Side-chain replacements in a minibinder against a cyanobacterial GAF domain-containing protein

The target was a GAF domain-containing protein from Cyanobacteriota, possibly just one domain of it. Its site spanned several strands, a largely nonpolar patch of helices and the adjoining loops.

Target sequence: MIFIFLNIMNLDLQIQSLIDHAPQDGTTPQIVEAIAPALKLLAEQLEHPEYYILQTLDQSWVIQPFINVDQPQIKKRVIYAFSTVEDALSYTNPDADSQVLAIPLPVTHILFQMVVLEMPDSLCFFETPNNFQSATEIKRSEIQELIQVYLQDYQQRRQSKSRKIPPNIA

The starting binder, 83 residues long: MKLRVEYIKYNGKSYLKFLDDDDELIGVLPVTEEQVDEPEYKYKEIEYKYKSPNSISGEVKLNGKNKPFKLGADLDEVYKKLI

This is the structural model for those sequences.
Amino acid sequence: MIFIFLNIMNLDLQIQSLIDHAPQDGTTPQIVEAIAPALKLLAEQLEHPEYYILQTLDQSWVIQPFINVDQPQIKKRVIYAFSTVEDALSYTNPDADSQVLAIPLPVTHILFQMVVLEMPDSLCFFETPNNFQSATEIKRSEIQELIQVYLQDYQQRRQSKSRKIPPNIA
Amino acid sequence: MKLRVEYIKYNGKSYLKFLDDDDELIGVLPVTEEQVDEPEYKYKEIEYKYKSPNSISGEVKLNGKNKPFKLGADLDEVYKKLI
Repeated sequence: MIFIFLNIMNLDLQIQSLIDHAPQDGTTPQIVEAIAPALKLLAEQLEHPEYYILQTLDQSWVIQPFINVDQPQIKKRVIYAFSTVEDALSYTNPDADSQVLAIPLPVTHILFQMVVLEMPDSLCFFETPNNFQSATEIKRSEIQELIQVYLQDYQQRRQSKSRKIPPNIA
Repeated sequence: MKLRVEYIKYNGKSYLKFLDDDDELIGVLPVTEEQVDEPEYKYKEIEYKYKSPNSISGEVKLNGKNKPFKLGADLDEVYKKLI
């Protein structure tokens, strides 16, 4: 019970950080606030408030191929998220890599980033340290579709408000 | 603002740890011993722009050359896409 409550409070802090760092243009923070429930619903499927992501020195996230042996003709591209830095580092090879590092990111910020990433099909979250046989998958399309539901609801509410404001005679 | 960089060796492999002002880990870079000249590199201050929410940029010396880095999530593009 205490761990679940503390996790919920942490997600709210993560969302507040996204709102606080949005462009303060009178619009973007409200949009982030409107889609925040989508991010929280997705994050509640996951076990950790933070994960380690592999990136290059220029802030490009590492995308890995995934081939299902039962359907090898289907090529899937994934971003792996690790619950520990040790697990993330086990995936790197300094002899062959072009400077890949592990960074910790809040789970809601990872999900938020998927709005703009077009190459990966899914995020795969490894929840248990040293266990790469089981992961929680969240599809990019699932993230984008859920966000669109909340965006459309927000836009409809704003449209209704606008229609009730009489035009000024200038 | 100053970022701390520590060189560590663990299980025969070498790493640079990037730490913020609060000693929170912000990244771990695998390196080779040849890329980092001395164990005294294990504590070094480098200049960075303030991270918030999780983007930090700076330079780290590898093979005697300053290499630029940018860590974290690039949230600016996400904000633009939502509008």

All structures and outcomes here came from computation, not experiment. In the starting model, binder strands made backbone hydrogen bonds with target L57, Q59 and A102, while the binder's last helix lay against target F112, V115 and V116. Each design was made from the running best, initially this starting binder, and compared with it.

Design 1. L25F and G72Y changed two binder loops. L25 had touched target Y52, and the G72 backbone had hydrogen-bonded to target Q55 and Q59. The pair yielded a binder predicted to grip less firmly than the running best. F25 added target V85 and P104, while Y72 kept the bonds and reached target I103 and L105. Binder V28 and A73 lost target V85 and L105 respectively, so the rings may have displaced existing packing.

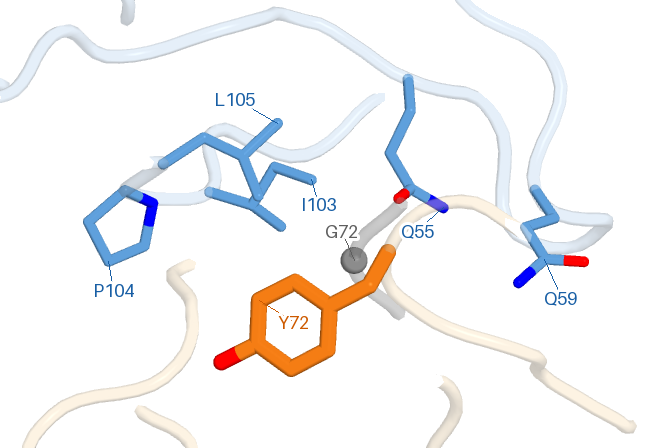
G72Y with target Q55, Q59, I103 and L105, showing the old residue in gray, the new in orange and the target's in blue. Here and below, any dashes link polar atoms that lie close in one sampled model; the discussion ignores those that don't recur across predictions.

Design 2. L25K and G72Q revisited those positions, together with Y79L in the last helix. Y79 had hydrogen-bonded to the target L18 backbone and nestled among target H21, A22, P23, T28, V32 and F112. The computed verdict was strongly detrimental. No reliable bound arrangement emerged, so blaming the lost tyrosine would be only a guess.

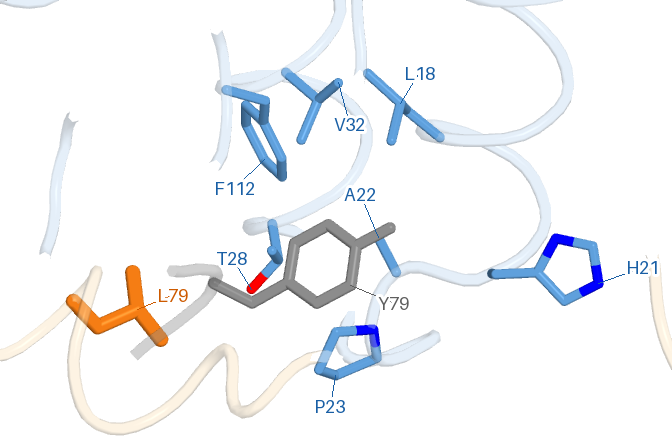
Y79L laid onto the earlier design's pose, with target L18, P23, T28 and F112.

Design 3. N54F and A73I replaced two loop residues that had touched target L105, with N54 also hydrogen-bonding to target H109. Scoring suggested better predicted binding, and this became the running best. F54 lay against target S17, L18, H21 and H109, and I73 against target W61, L105 and Q113. Larger nonpolar side chains probably covered enough surface to outweigh the lost hydrogen bonding, though neither replacement was tested alone.

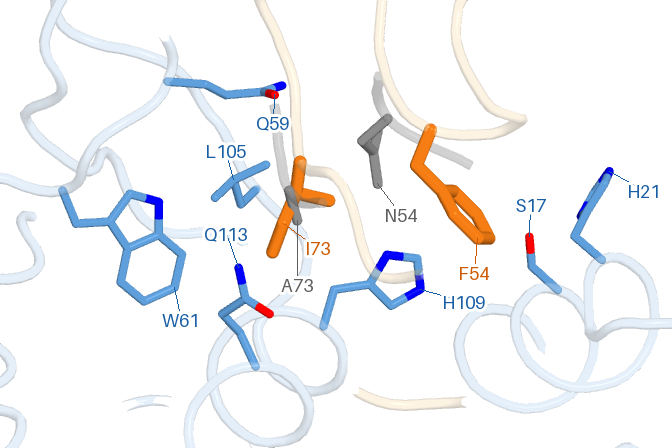
N54F and A73I with target S17, H21, W61, L105, H109 and Q113.

Design 4. D74N and I83L altered loop residues on the fringe. D74 had grazed target Q59 and Q113, and I83 target D25, T28 and I31. Afterwards, the modelled binder held on about as tightly as the running best, and neither replacement was kept. The N74 backbone bonded to target Q113 and L83 rested on target T27 and T28, apparently for little net gain.

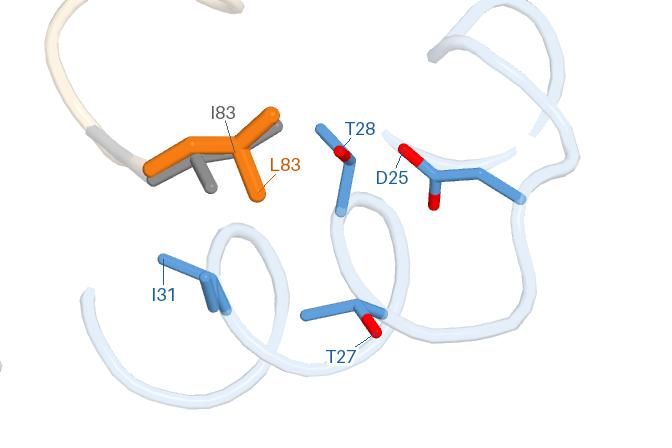
I83L with target D25, T27, T28 and I31.

Design 5. I73Y and D74V replaced the isoleucine lying on target W61, L105 and Q113 and its loosely engaged neighbour. From the prediction, it seemed that this variant bound less strongly than the running best. Y73 hydrogen-bonded to target H109 and touched L105 and P106 but left W61, while the V74 backbone bonded to target Q113. Binder F54 lost target S17 and L18, suggesting that the new ring fitted poorly and disturbed nearby packing.

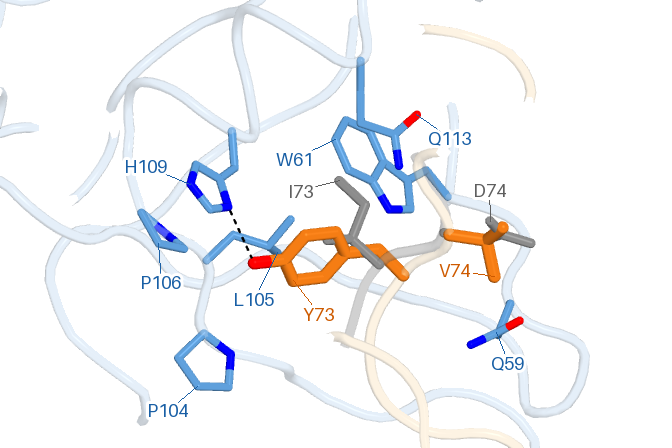
I73Y and D74V with target W61, L105, P106, H109 and Q113.

Design 6. I26N, L75Y and Y79E came together. Strand residue I26 had brushed target I103 and P104, loop residue L75 had met target H109, F112 and Q113, and Y79 had reached the target L18 backbone. They yielded a binder expected to grip less firmly. Y75 took over the bond to L18, while E79 bonded to target T28 but gave up V32 and F112. Lost aromatic packing and repulsion from nearby target D25 were plausible costs.

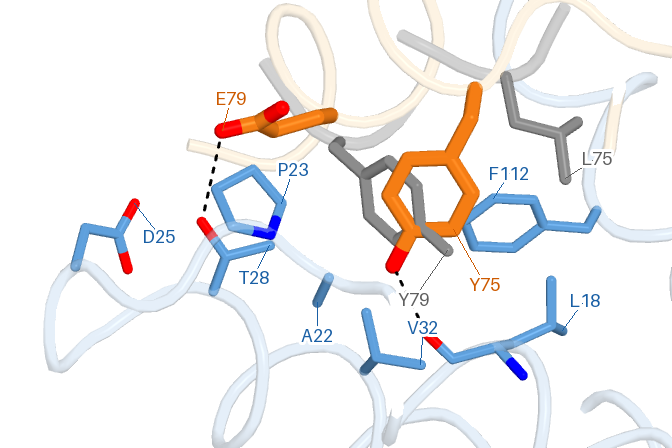
Y79E and L75Y with target L18, P23, D25, T28 and F112.

Design 7. Q35M, Y43D and I83L were all in loops. Q35 had hydrogen-bonded to target S98, Y43 had no lasting contact, and I83 had skimmed target D25, T28 and I31. The computed verdict was beneficial, and all three entered the running best. M35 leaned on target S98, L83 met target T27 and T28, and D43 stayed unengaged. Binder I73 also gained target H109, and the binder's D74 backbone bonded to target Q113. Similar contacts at 74 and 83 had brought no gain in design 4, so the cause remained unclear.

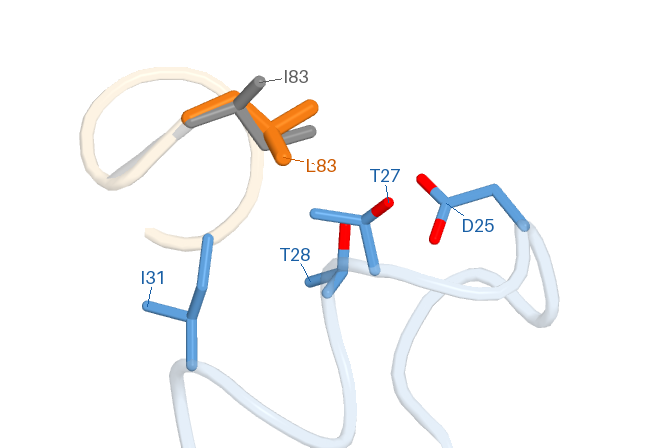
I83L beside target D25, T27, T28 and I31.

Design 8. K70F and D74K followed. Strand residue K70 had lain against target Q59, its backbone bonded to target Q55 and L57, while the D74 backbone had bonded to target Q113. Scoring pointed to poorer predicted binding. K74 kept its bond, but F70, despite packing against Q55 and Q59, lost the backbone pairing with L57. Binder S55 also lost its bond to target Q59, so a loosened hydrogen-bond network was a likely cause.

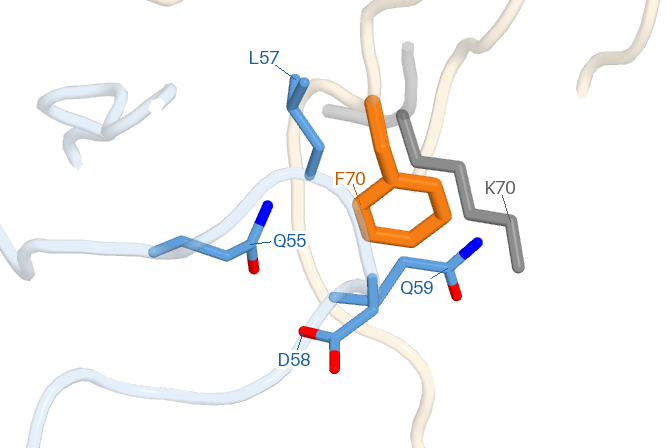
K70F with target Q55, L57, D58 and Q59.

Design 9. V28L and K67E were both in strands. V28 had touched target V85 and L89 and paired backbones with target A102, while K67 had only grazed target L57 and Q99. After these replacements, the binder was predicted to hold on about as tightly as the running best, which stayed unchanged. L28 reproduced the valine's contacts and E67 made no lasting ones, suggesting some tolerance at both positions.

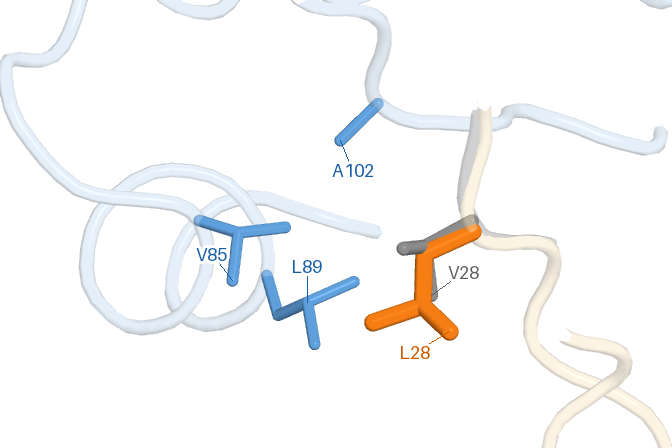
V28L with target V85, L89 and A102.

Design 10. F54D and I73S replaced the ring on target S17, L18, H21 and H109 and the isoleucine on target W61, L105, H109 and Q113. In the model, the variant seemed to bind far less strongly. D54 hydrogen-bonded to H109 and S73 to Q113, but they abandoned S17, L18, H21 and W61. As design 3 had implied, small polar groups appeared to be poor substitutes for nonpolar bulk here.

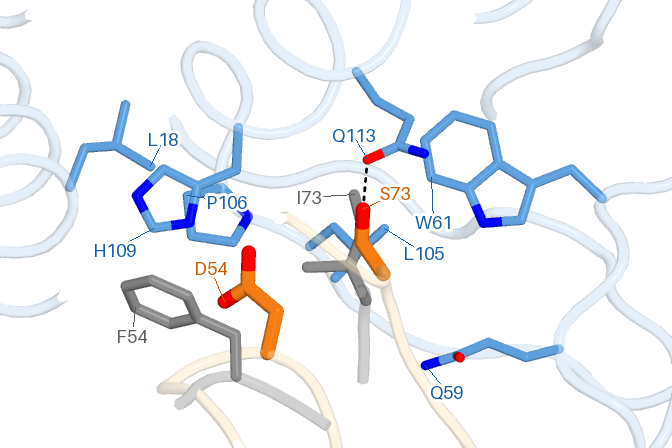
F54D and I73S with target L18, W61, L105, H109 and Q113.

Design 11. V28L returned with D74T and L75Y. V28 had sat on target V85 and L89, D74 had bonded to target Q113, and L75 had touched target H109, F112 and Q113. The set yielded a far weaker predicted grip. T74 and Y75 added hydrogen bonds to Q113 and H109, but binder F54 lost target S17 and binder K70 its bond to target Q55. Since V28L had been tolerated in design 9, the loop replacements were the likelier cause.

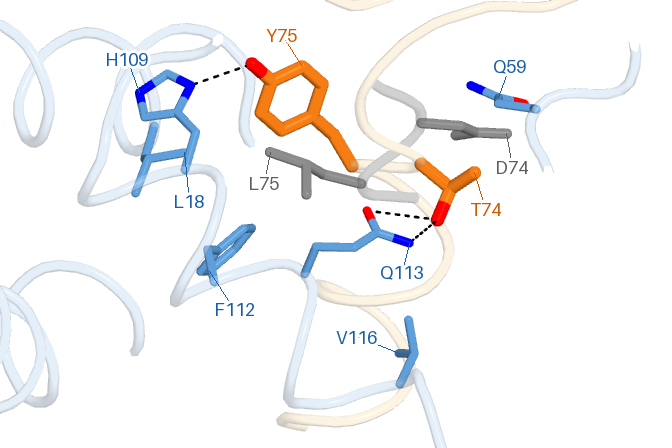
L75Y and D74T with target L18, Q59, H109, F112 and Q113.

Design 12. P30Y, P53I and E77D changed a strand, a loop and the last helix. P30 had rested on target L89, T92 and P94 and bonded to S98, P53 had touched target H21, and E77 had brushed target V116. The computed verdict was detrimental. Y30 paired backbones with target V100 but retained only P94 of the proline's partners. Contacts at 53 and 77 were unchanged, pointing tentatively to position 30, although either proline could have supplied useful rigidity.

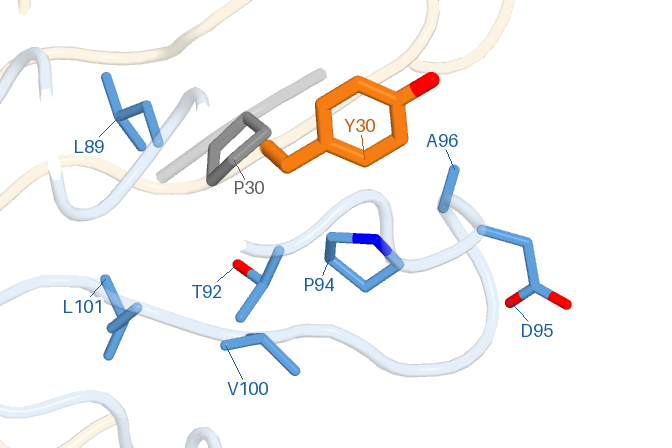
P30Y with target L89, T92, P94 and V100.

Design 13. Y15L, M35Y and I73Y replaced a strand residue on target L89, the methionine on target S98 and the isoleucine reaching target W61. Scoring suggested much poorer predicted binding. L15 still met L89, but Y35 found no stable partner. As in design 5, Y73 traded target W61 and Q113 for a bond to target H109, which probably contributed.

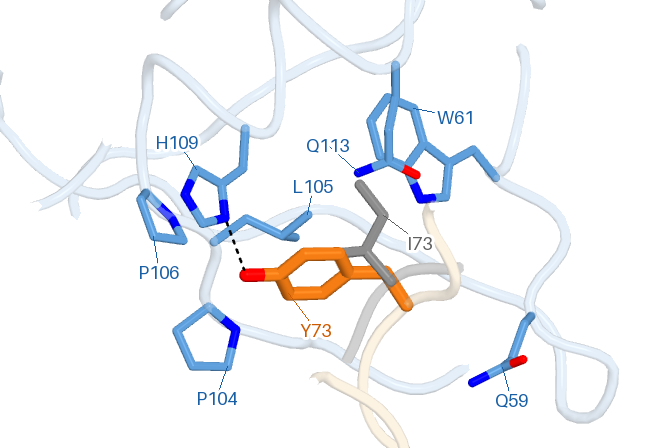
I73Y with target W61, L105, H109 and Q113.

Design 14. I73Q and E77Q put glutamines where I73 had met target W61, L105, H109 and Q113 and E77 had skimmed target V116. Afterwards, the modelled binder held on more loosely than the running best. Q73 kept W61 and L105 and hydrogen-bonded to Q113 and the H109 backbone, while Q77 stayed peripheral. Reaching W61 was apparently not enough, and the isoleucine's shape or nonpolar character probably mattered too.

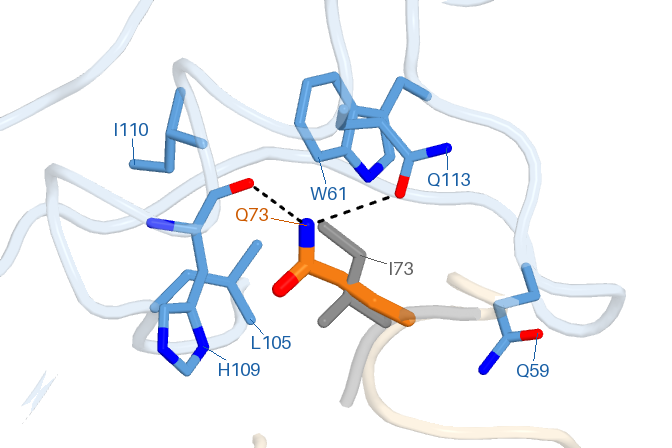
I73Q with target W61, L105, H109 and Q113.

Design 15. I26Y and S55Q, both in strands, accompanied I73D. I26 had grazed target I103 and P104, S55 had bonded to target Q59, and I73 had covered the patch around target W61. By prediction, the variant seemed to bind far less strongly. Y26 stayed marginal and binder Q55 kept the bond. D73 touched target L105 and bonded to H109 but lost W61 and Q113. Placing a charge on this partly nonpolar patch was probably costly.

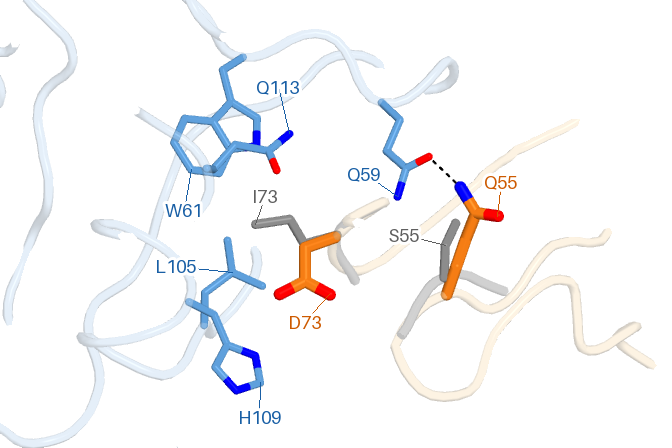
I73D and S55Q with target Q59, W61, L105 and H109.

Design 16. G72V, D74N and Y79M replaced residues that had hydrogen-bonded to target Q59, Q113 and L18 respectively. They yielded a binder expected to grip far less firmly. Those bonds all disappeared, as did the bonds from binder S55 and L71 to target Q59, although M79 still touched target T28, I31 and F112. Branched valine may have distorted the loop, and methionine had no hydroxyl to offer L18.

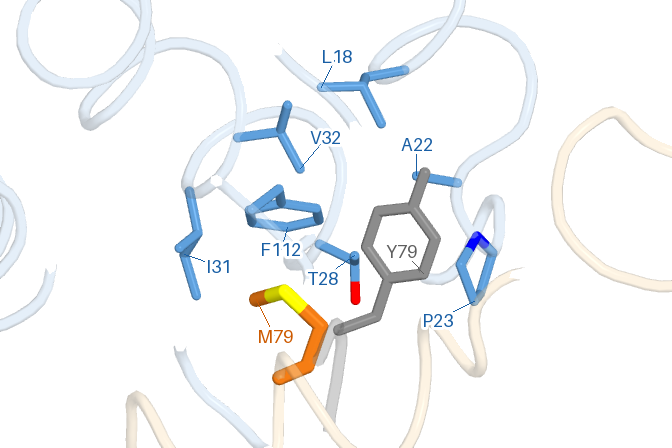
Y79M with target L18, P23, T28, I31 and F112.

The best overall was design 7, carrying Q35M, Y43D, N54F, A73I and I83L. It was predicted to bind far better than the start, with a confidently modelled interface.

Its sequence: MKLRVEYIKYNGKSYLKFLDDDDELIGVLPVTEEMVDEPEYKDKEIEYKYKSPFSISGEVKLNGKNKPFKLGIDLDEVYKKLL

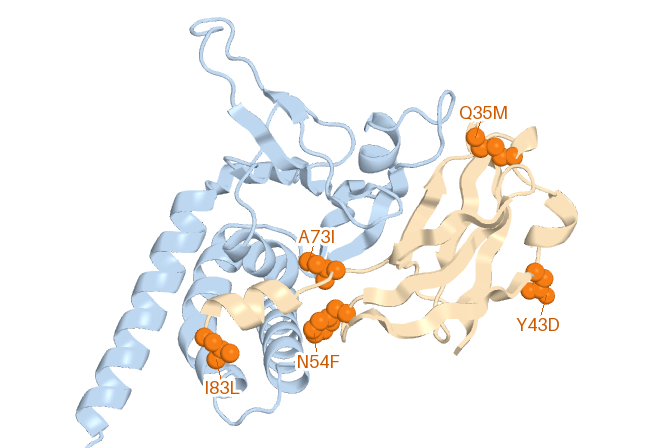
The final complex, with the target pale blue, the binder pale orange and side chains that differ from the start as orange spheres.

The predictions favored nonpolar bulk at two binder loop positions: phenylalanine at 54, against target L18, H21 and H109, and isoleucine at 73, against target W61 and L105. They also favored keeping binder L75 and Y79 by target F112, with the tyrosine reaching the target L18 backbone, and binder P30 on target L89, T92 and P94. Backbone bonds from binder V28, K70, L71 and G72 tied the chains together, and position 28 appeared to accept leucine too. Binder V78, K81 and L82 lay on the target helices but were never varied.

Because replacements always came in groups, these preferences are inferences. The predictions disfavored designs with polar or charged residues at 73 (tyrosine included), aspartate at 54, phenylalanine at 70, tyrosine at 30 or 75, a bulkier residue than glycine at 72, or no tyrosine at 79. Above all, they favored well-fitted nonpolar packing over extra side-chain hydrogen bonds to target H109 and Q113.